Interviewer: A tryptophan stands out on a loop of our target, a PPM-type phosphatase domain-containing protein from Bacillota.

The target's sequence is: MRVCGNTDIGRTRTTNEDDYCIARNDMGDWIALVCDGIGGSAAGEIASNIATTCVYNEFMKSPALEKDYQVESWVQNVLNKANDEIYSRSLHNIKQRGMGTTCVGTIITRRAAYIFNVGDSRLYANYSDGFIQMSEDHSVIAQLMREGKISKEESRTHAQRNTLTSALGVWKVFRMDMHKIDPNFRHLLLCSDGLHGYVNENVIEEIVKDERLSLSEKVNFLISKANQAGGADNCTIVLLEKEAGERP

The starting minibinder, 92 residues long, is: MKERAYVEKLKKLIDAAFEQFKAQDPDLDDDEIEENMYEWLDEQQDKRVEEYRAQGLTDAQIIAIFQRKLDQAVENPGSPDLLDIMFNPKKR

This is the structural model for those sequences.
Amino acid sequence: MRVCGNTDIGRTRTTNEDDYCIARNDMGDWIALVCDGIGGSAAGEIASNIATTCVYNEFMKSPALEKDYQVESWVQNVLNKANDEIYSRSLHNIKQRGMGTTCVGTIITRRAAYIFNVGDSRLYANYSDGFIQMSEDHSVIAQLMREGKISKEESRTHAQRNTLTSALGVWKVFRMDMHKIDPNFRHLLLCSDGLHGYVNENVIEEIVKDERLSLSEKVNFLISKANQAGGADNCTIVLLEKEAGERP
Amino acid sequence: MKERAYVEKLKKLIDAAFEQFKAQDPDLDDDEIEENMYEWLDEQQDKRVEEYRAQGLTDAQIIAIFQRKLDQAVENPGSPDLLDIMFNPKKR
Repeated sequence: MRVCGNTDIGRTRTTNEDDYCIARNDMGDWIALVCDGIGGSAAGEIASNIATTCVYNEFMKSPALEKDYQVESWVQNVLNKANDEIYSRSLHNIKQRGMGTTCVGTIITRRAAYIFNVGDSRLYANYSDGFIQMSEDHSVIAQLMREGKISKEESRTHAQRNTLTSALGVWKVFRMDMHKIDPNFRHLLLCSDGLHGYVNENVIEEIVKDERLSLSEKVNFLISKANQAGGADNCTIVLLEKEAGERP
Repeated sequence: MKERAYVEKLKKLIDAAFEQFKAQDPDLDDDEIEENMYEWLDEQQDKRVEEYRAQGLTDAQIIAIFQRKLDQAVENPGSPDLLDIMFNPKKR
């Protein structure tokens, strides 16, 4: 497994409230996540960092996660812990009121690959037969589109296009989606909305699939595309690539 | 943007709660008022989550209720009953 992550403040923001983590534990399992922090006065930076730090610390001391239900329970418990810490911190500091973060992640074991999501950061998989968004956005516009009330075109200018329906730390509860995916991907791409909200998915797919680019060149070129589109938001990218010798 | 719409509304609710607690005990310092307010807000949320889970609601459904009540509360920003709108289970 080759891995690369990067984060960029963008061209207009004064703080970077995104964060990411990529790690391998003593069991040889991988975790990767992207968190997009929300809240004024740099509170989003605190929230996203709490989430990445909590997940990292728990993953590095995790026992073997051999069964699907063990992975699912582990993720639920760790995200509950992160949610509680962000929520509690926000109650004790007036400048951090209402802070929270998205969290999109993956756990990769010897036997299986899992994804989990809270919010509107995204995970895409590059399979031999397609480049597919594997996560489902927790946003008002995603809900309206699923209900058939607006089109994808209408969602781009919708008044609530930035409204989340779930985030870590804002309430004592959160919605998390989690499922197992086909492990035969060539790439997994995790990103904040600074990429997918501004760069066309066809362009993202072309860059991810370009065999002429190294993994780090792909990540940096995607950030460059987000900045060329205006750089209006923080942009964070994690890219995982299966090595050619990793076949059964 | 990073400042999501419902997060900003939550900040307005918290600020209104602070002013109501300060008005009730004007001789307390701001740190004491904040501590009392945060303890109360935490307790109210625990009570509502427990009630809604006992009714069989999912966490996604509970969040939707909190967001709808928050919208209703901020539509009346001058109301002395802002916290009652948010946390009273008998209020709409």

How does it meet that tryptophan?

Designer: It surrounds that residue, W171, with its own L10, Q45, F66 and M86. All the structures and binding outcomes here are computed, not measured. Each candidate is compared with the parent, the best design so far.

Interviewer: Does L10N+F66Y improve binding, or is it a liability?

Designer: It's a large predicted liability. Both original side chains lie against the target's W171, and L10 also touches its G98. The candidate has no reliable placement. Added polarity may spoil this hydrophobic patch, but I can't separate the swaps.

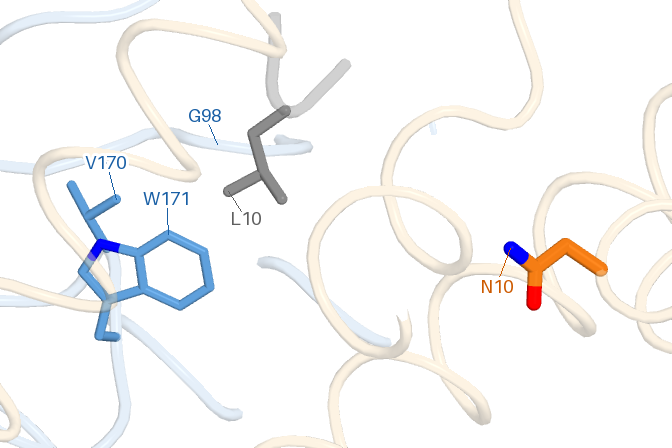
L10N, overlaid on the parent's pose near G98, V170 and W171, with the old side chain gray, the new one orange and target residues blue. Dashes in these pictures mark polar contacts in a single prediction; only those that persist from model to model count as bonds in the text.

Interviewer: True or false: L10W+F66G binds about as well as the parent.

Designer: False; it's predicted to bind far worse. The model can't place it confidently. Glycine removes the ring beside the target's W171, while tryptophan adds considerable bulk. Either could be responsible.

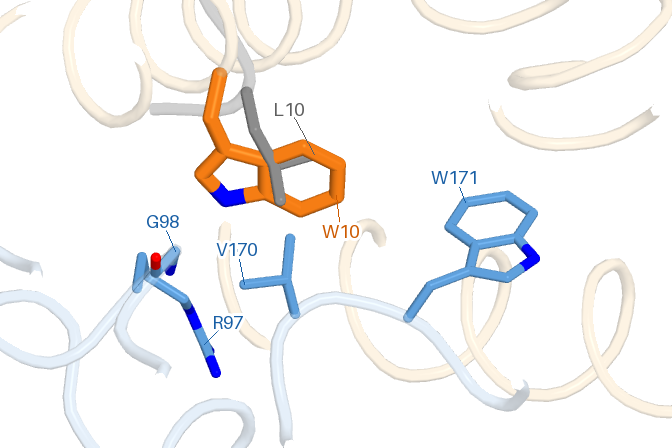
L10W beside the target's R97, G98, V170 and W171.

Interviewer: Is K2V worth synthesizing for tighter binding?

Designer: Probably not; predicted binding looks unchanged. K2, in the binder's opening loop, forms a salt bridge with the target's D36. Valine only grazes the target's R13 and N162, so that bridge seems dispensable.

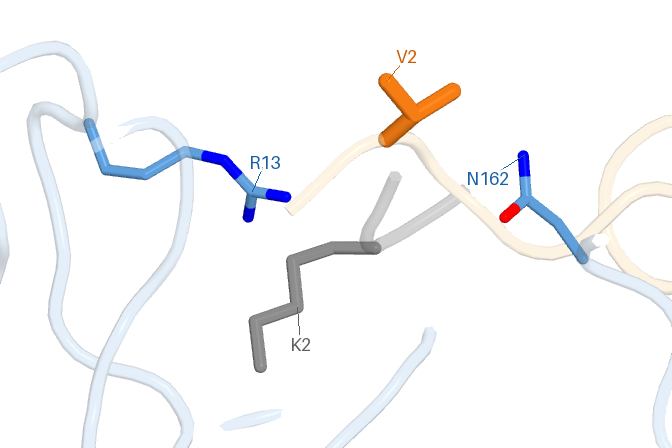
K2V near the target's R13 and N162, with the parent overlaid on the new pose.

Interviewer: Is binding worse or better with K2E+L70K?

Designer: Far worse, in the prediction. No trustworthy pose emerges. Glutamate could repel the target's D36, and lysine puts charge where L70, on helix 3, brushes the target's W171. Neither explanation is tested alone.

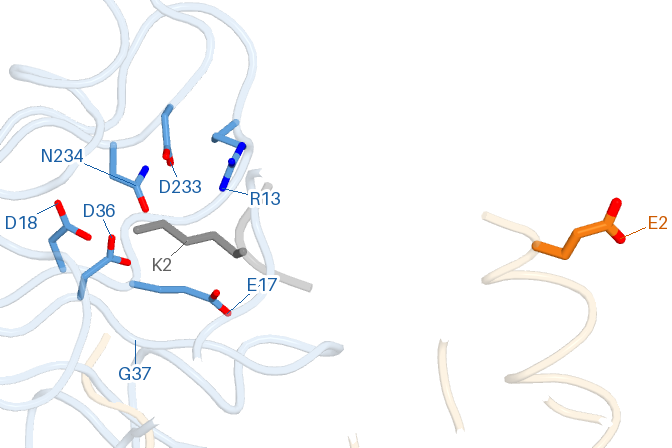
K2E, overlaid on the parent's pose, near target residues including E17, D36 and D233.

Interviewer: Is K2A tolerated without loss of affinity?

Designer: Yes, with computed affinity about the same. Alanine gives up the bridge to the target's D36 and finds no lasting contact, again suggesting that this lysine contributes little.

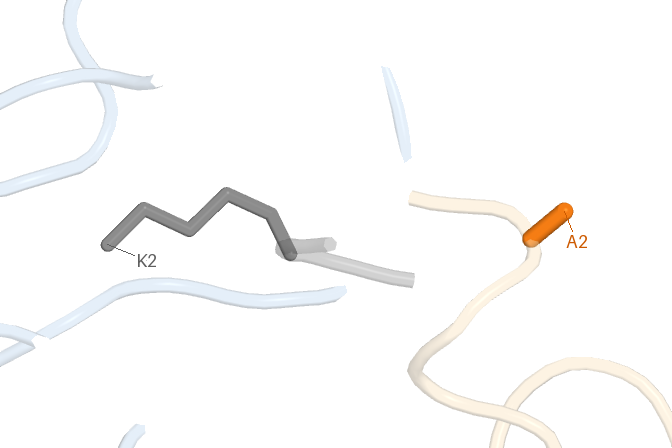
K2A, with the parent overlaid on the new pose and no target residue close enough to draw.

Interviewer: Does Q67D do anything to binding?

Designer: Not really; it's predicted to be neutral. Q67, on helix 3, skims the target's L164 and T165. Aspartate hydrogen-bonds to W171 instead, but a new bond needn't bring a net gain.

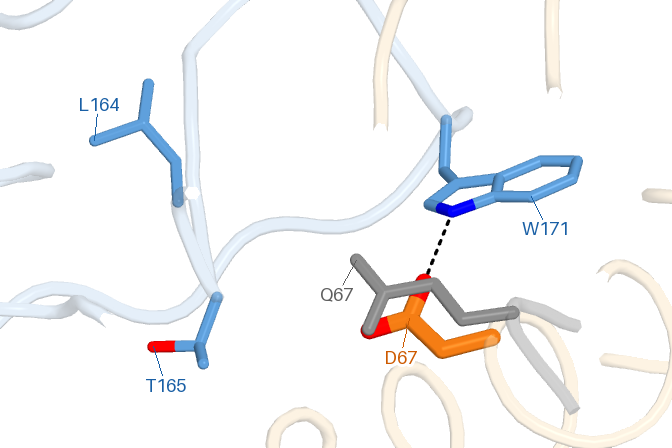
Q67D beside the target's L164, T165 and W171.

Interviewer: Does F66Y alone help or hurt?

Designer: It hurts predicted binding. F66 rests against the target's W171, and with tyrosine the placement becomes uncertain. The only addition is a hydroxyl, so I infer that this spot lacks room or a polar partner for it.

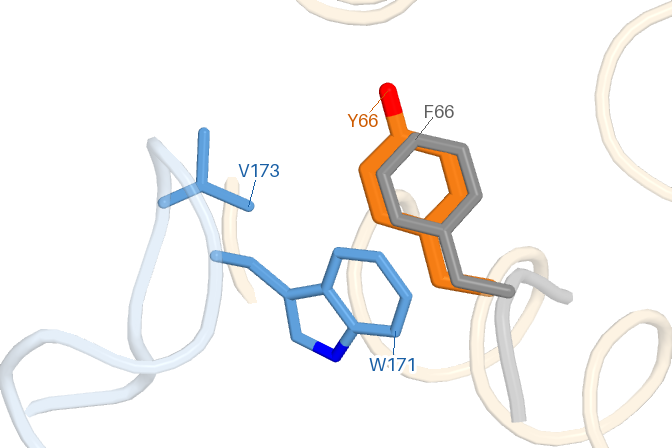
F66Y beside the target's W171 and V173.

Interviewer: Suppose I claim K2H+D15Q and the parent bind about equally.

Designer: True, as modelled. Histidine trades the bridge to the target's D36 for glancing contact with N162 and D193. Glutamine, on helix 1, loses D15's bridge to the target's R97 without a stable replacement. Neither bridge looks essential.

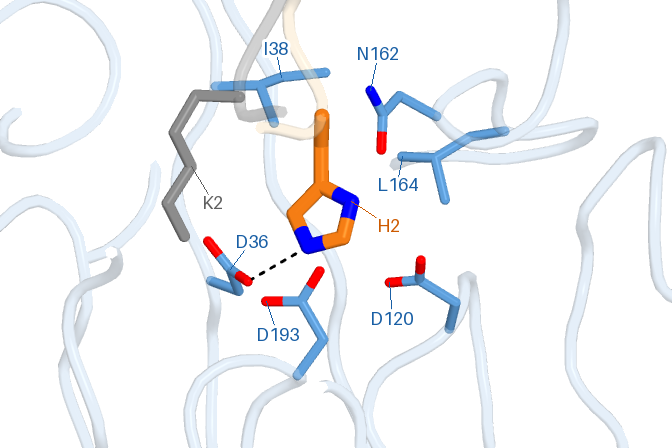
K2H near target residues including D36, N162 and D193, with the parent overlaid on the new pose.

Interviewer: Would Y38S be worth making for tighter binding?

Designer: Yes, it's predicted to bind better and becomes the parent. Y38, on helix 2, leans on the target's L91 and hydrogen-bonds to R97. Serine bonds to L91's backbone and touches L91 and H92. Elsewhere, the binder's L10 gains contact with V170, and its L70 with W171. Shedding the ring may allow closer seating.

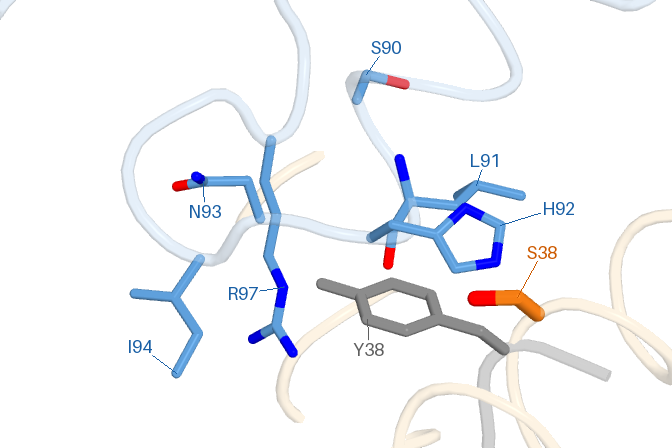
Y38S beside target residues including L91, H92 and R97.

Interviewer: Is binding worse or better with L10F?

Designer: Better, by prediction, so it carries forward. Leucine, on helix 1, meets the target's G98, V170 and W171; phenylalanine keeps the last two, perhaps covering them more fully. The binder's Y6 also gains contact with T165 and S166, and its K2 bridges to D36 in this model.

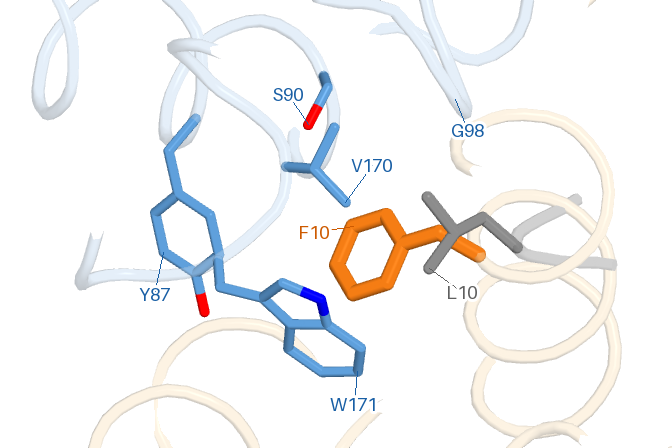
L10F beside target residues including G98, V170 and W171.

Interviewer: Is I14D+Q67N tolerated without losing affinity?

Designer: Yes, and predicted affinity even improves, so both swaps stay. On helix 1, I14 touches the target's L91 and R97; aspartate touches I94 and R97, pairing with the arginine's positive charge. Q67 already hydrogen-bonds to W171 in this parent, and asparagine keeps that bond while adding one to T165's backbone.

The pose shifts too. The binder's Y6, V7 and F10 gain contact with G98, G39 and R97 respectively, while its K2 loses D233 and its R4 loses D36 and I38. Neither swap can take sole credit.

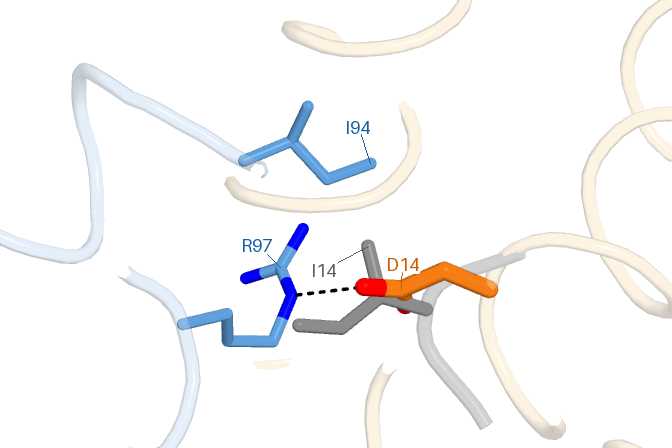
I14D beside the target's I94 and R97, with the parent overlaid on the new pose.

Interviewer: Does A5H have any effect on binding?

Designer: Essentially none is predicted. Alanine, on helix 1, hardly reaches the target's T163. Histidine settles against it, apparently without benefit.

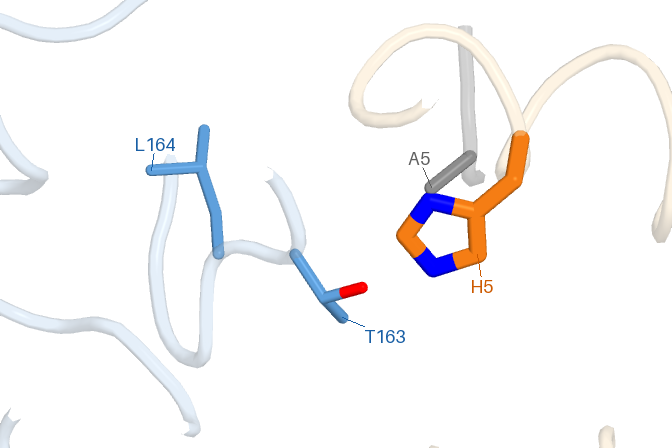
A5H beside the target's T163 and L164.

Interviewer: Is R4Y an improvement or a liability?

Designer: A predicted liability. R4, in the opening loop, has no persistent contact in this comparison, whereas tyrosine lies against the target's I38 and G39. The binder's M1 also gains contact with R13, and its Y6 with L164's backbone. These contacts don't explain the loss, though removing positive charge near an acidic patch might.

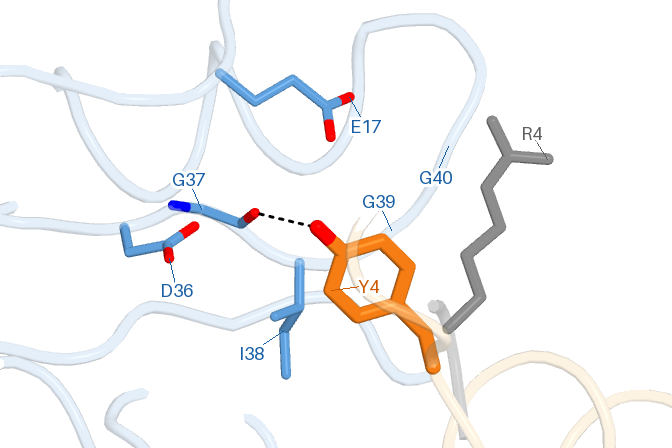
R4Y near target residues including E17, D36, I38 and G39.

Interviewer: True or false: I63V binds about as well as the parent.

Designer: False; it's expected to bind better and takes over as parent. Isoleucine, on helix 3, touches the target's V173, F174 and R175, and valine keeps only the first two. A smaller hydrophobic group may fit more comfortably, though the contacts don't establish that.

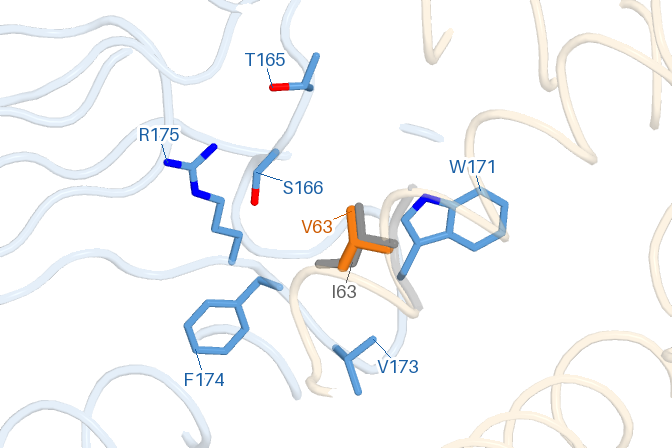
I63V beside target residues including V173, F174 and R175.

Interviewer: If I want tighter binding, should I synthesize D46S?

Designer: Probably not; computed binding is much the same. Helix 2's salt bridge from D46 to the target's K172 becomes a hydrogen bond from serine, which seems to suffice.

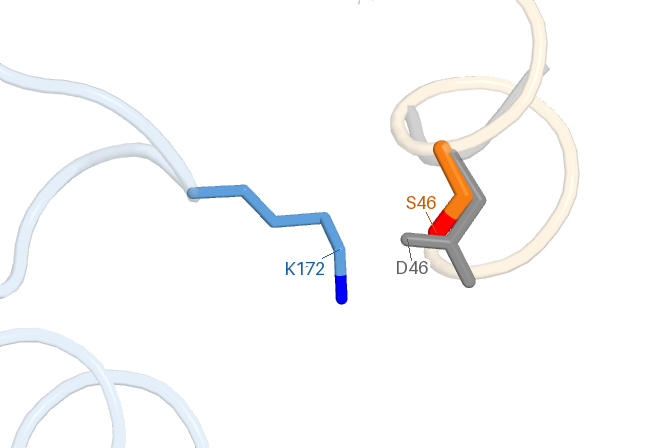
D46S beside the target's K172.

Interviewer: Does F10L+S38L make binding worse or better?

Designer: Neither, in the prediction. Position 10 keeps the target's W171 but loses R97, G98 and V170. Position 38 touches L91 and R97 but forfeits its hydrogen bonds to both, and the binder's D14 loses I94. The contacts don't explain the tie; the swaps might offset each other.

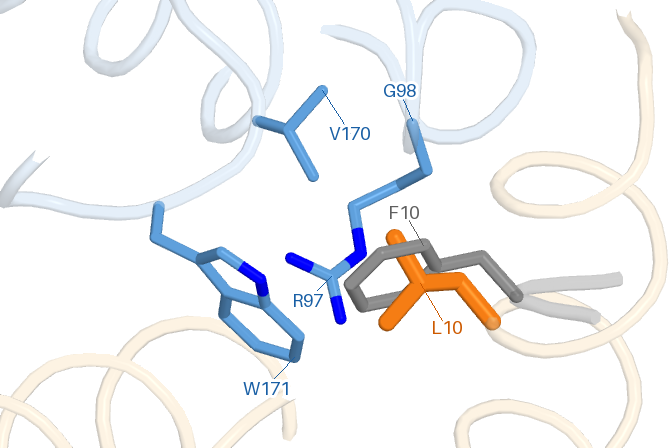
F10L beside the target's R97, G98, V170 and W171.

Interviewer: Which design comes out best?

Designer: The one carrying L10F+I14D+Y38S+I63V+Q67N. It's predicted to bind far better than the start, with a confidently modelled interface.

Its sequence is: MKERAYVEKFKKLDDAAFEQFKAQDPDLDDDEIEENMSEWLDEQQDKRVEEYRAQGLTDAQIVAIFNRKLDQAVENPGSPDLLDIMFNPKKR

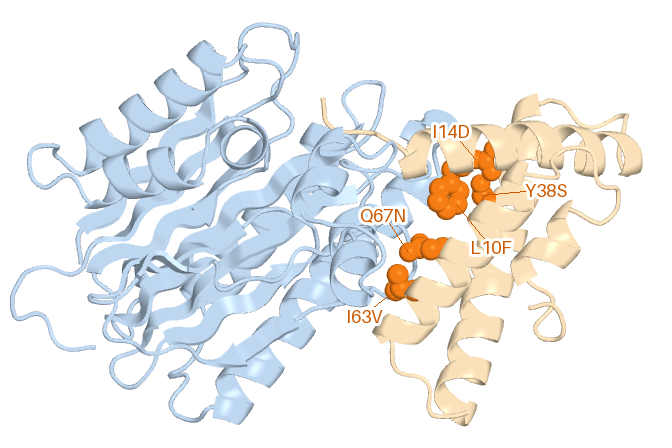
The final complex, with the target pale blue, the binder pale orange and side chains that differ from the start as orange spheres.

Interviewer: What does this target want from a binder?

Designer: The predictions favor a hydrophobic cradle for the target's W171, built from the binder's F10, F66, L70 and M86, with a compact V63 against the target's V173 and F174. They favor the binder's D14 and N67 as a pair, one meeting R97's charge and the other bonding to T165 and W171. Beside the target's L91, serine beats tyrosine at binder position 38, although leucine passes alongside F10L.

The binder's Q45 and D42 hold the target's Y87 and K172, but go untested. Binder position 46 accepts aspartate or serine, and position 2 accepts several uncharged residues. Keep the binder's R4, which does bridge to E17 in the final model. The predictions argue against tyrosine at 4 or 66, and against the pairs L10N+F66Y, L10W+F66G and K2E+L70K, each of which alters the cradle around W171.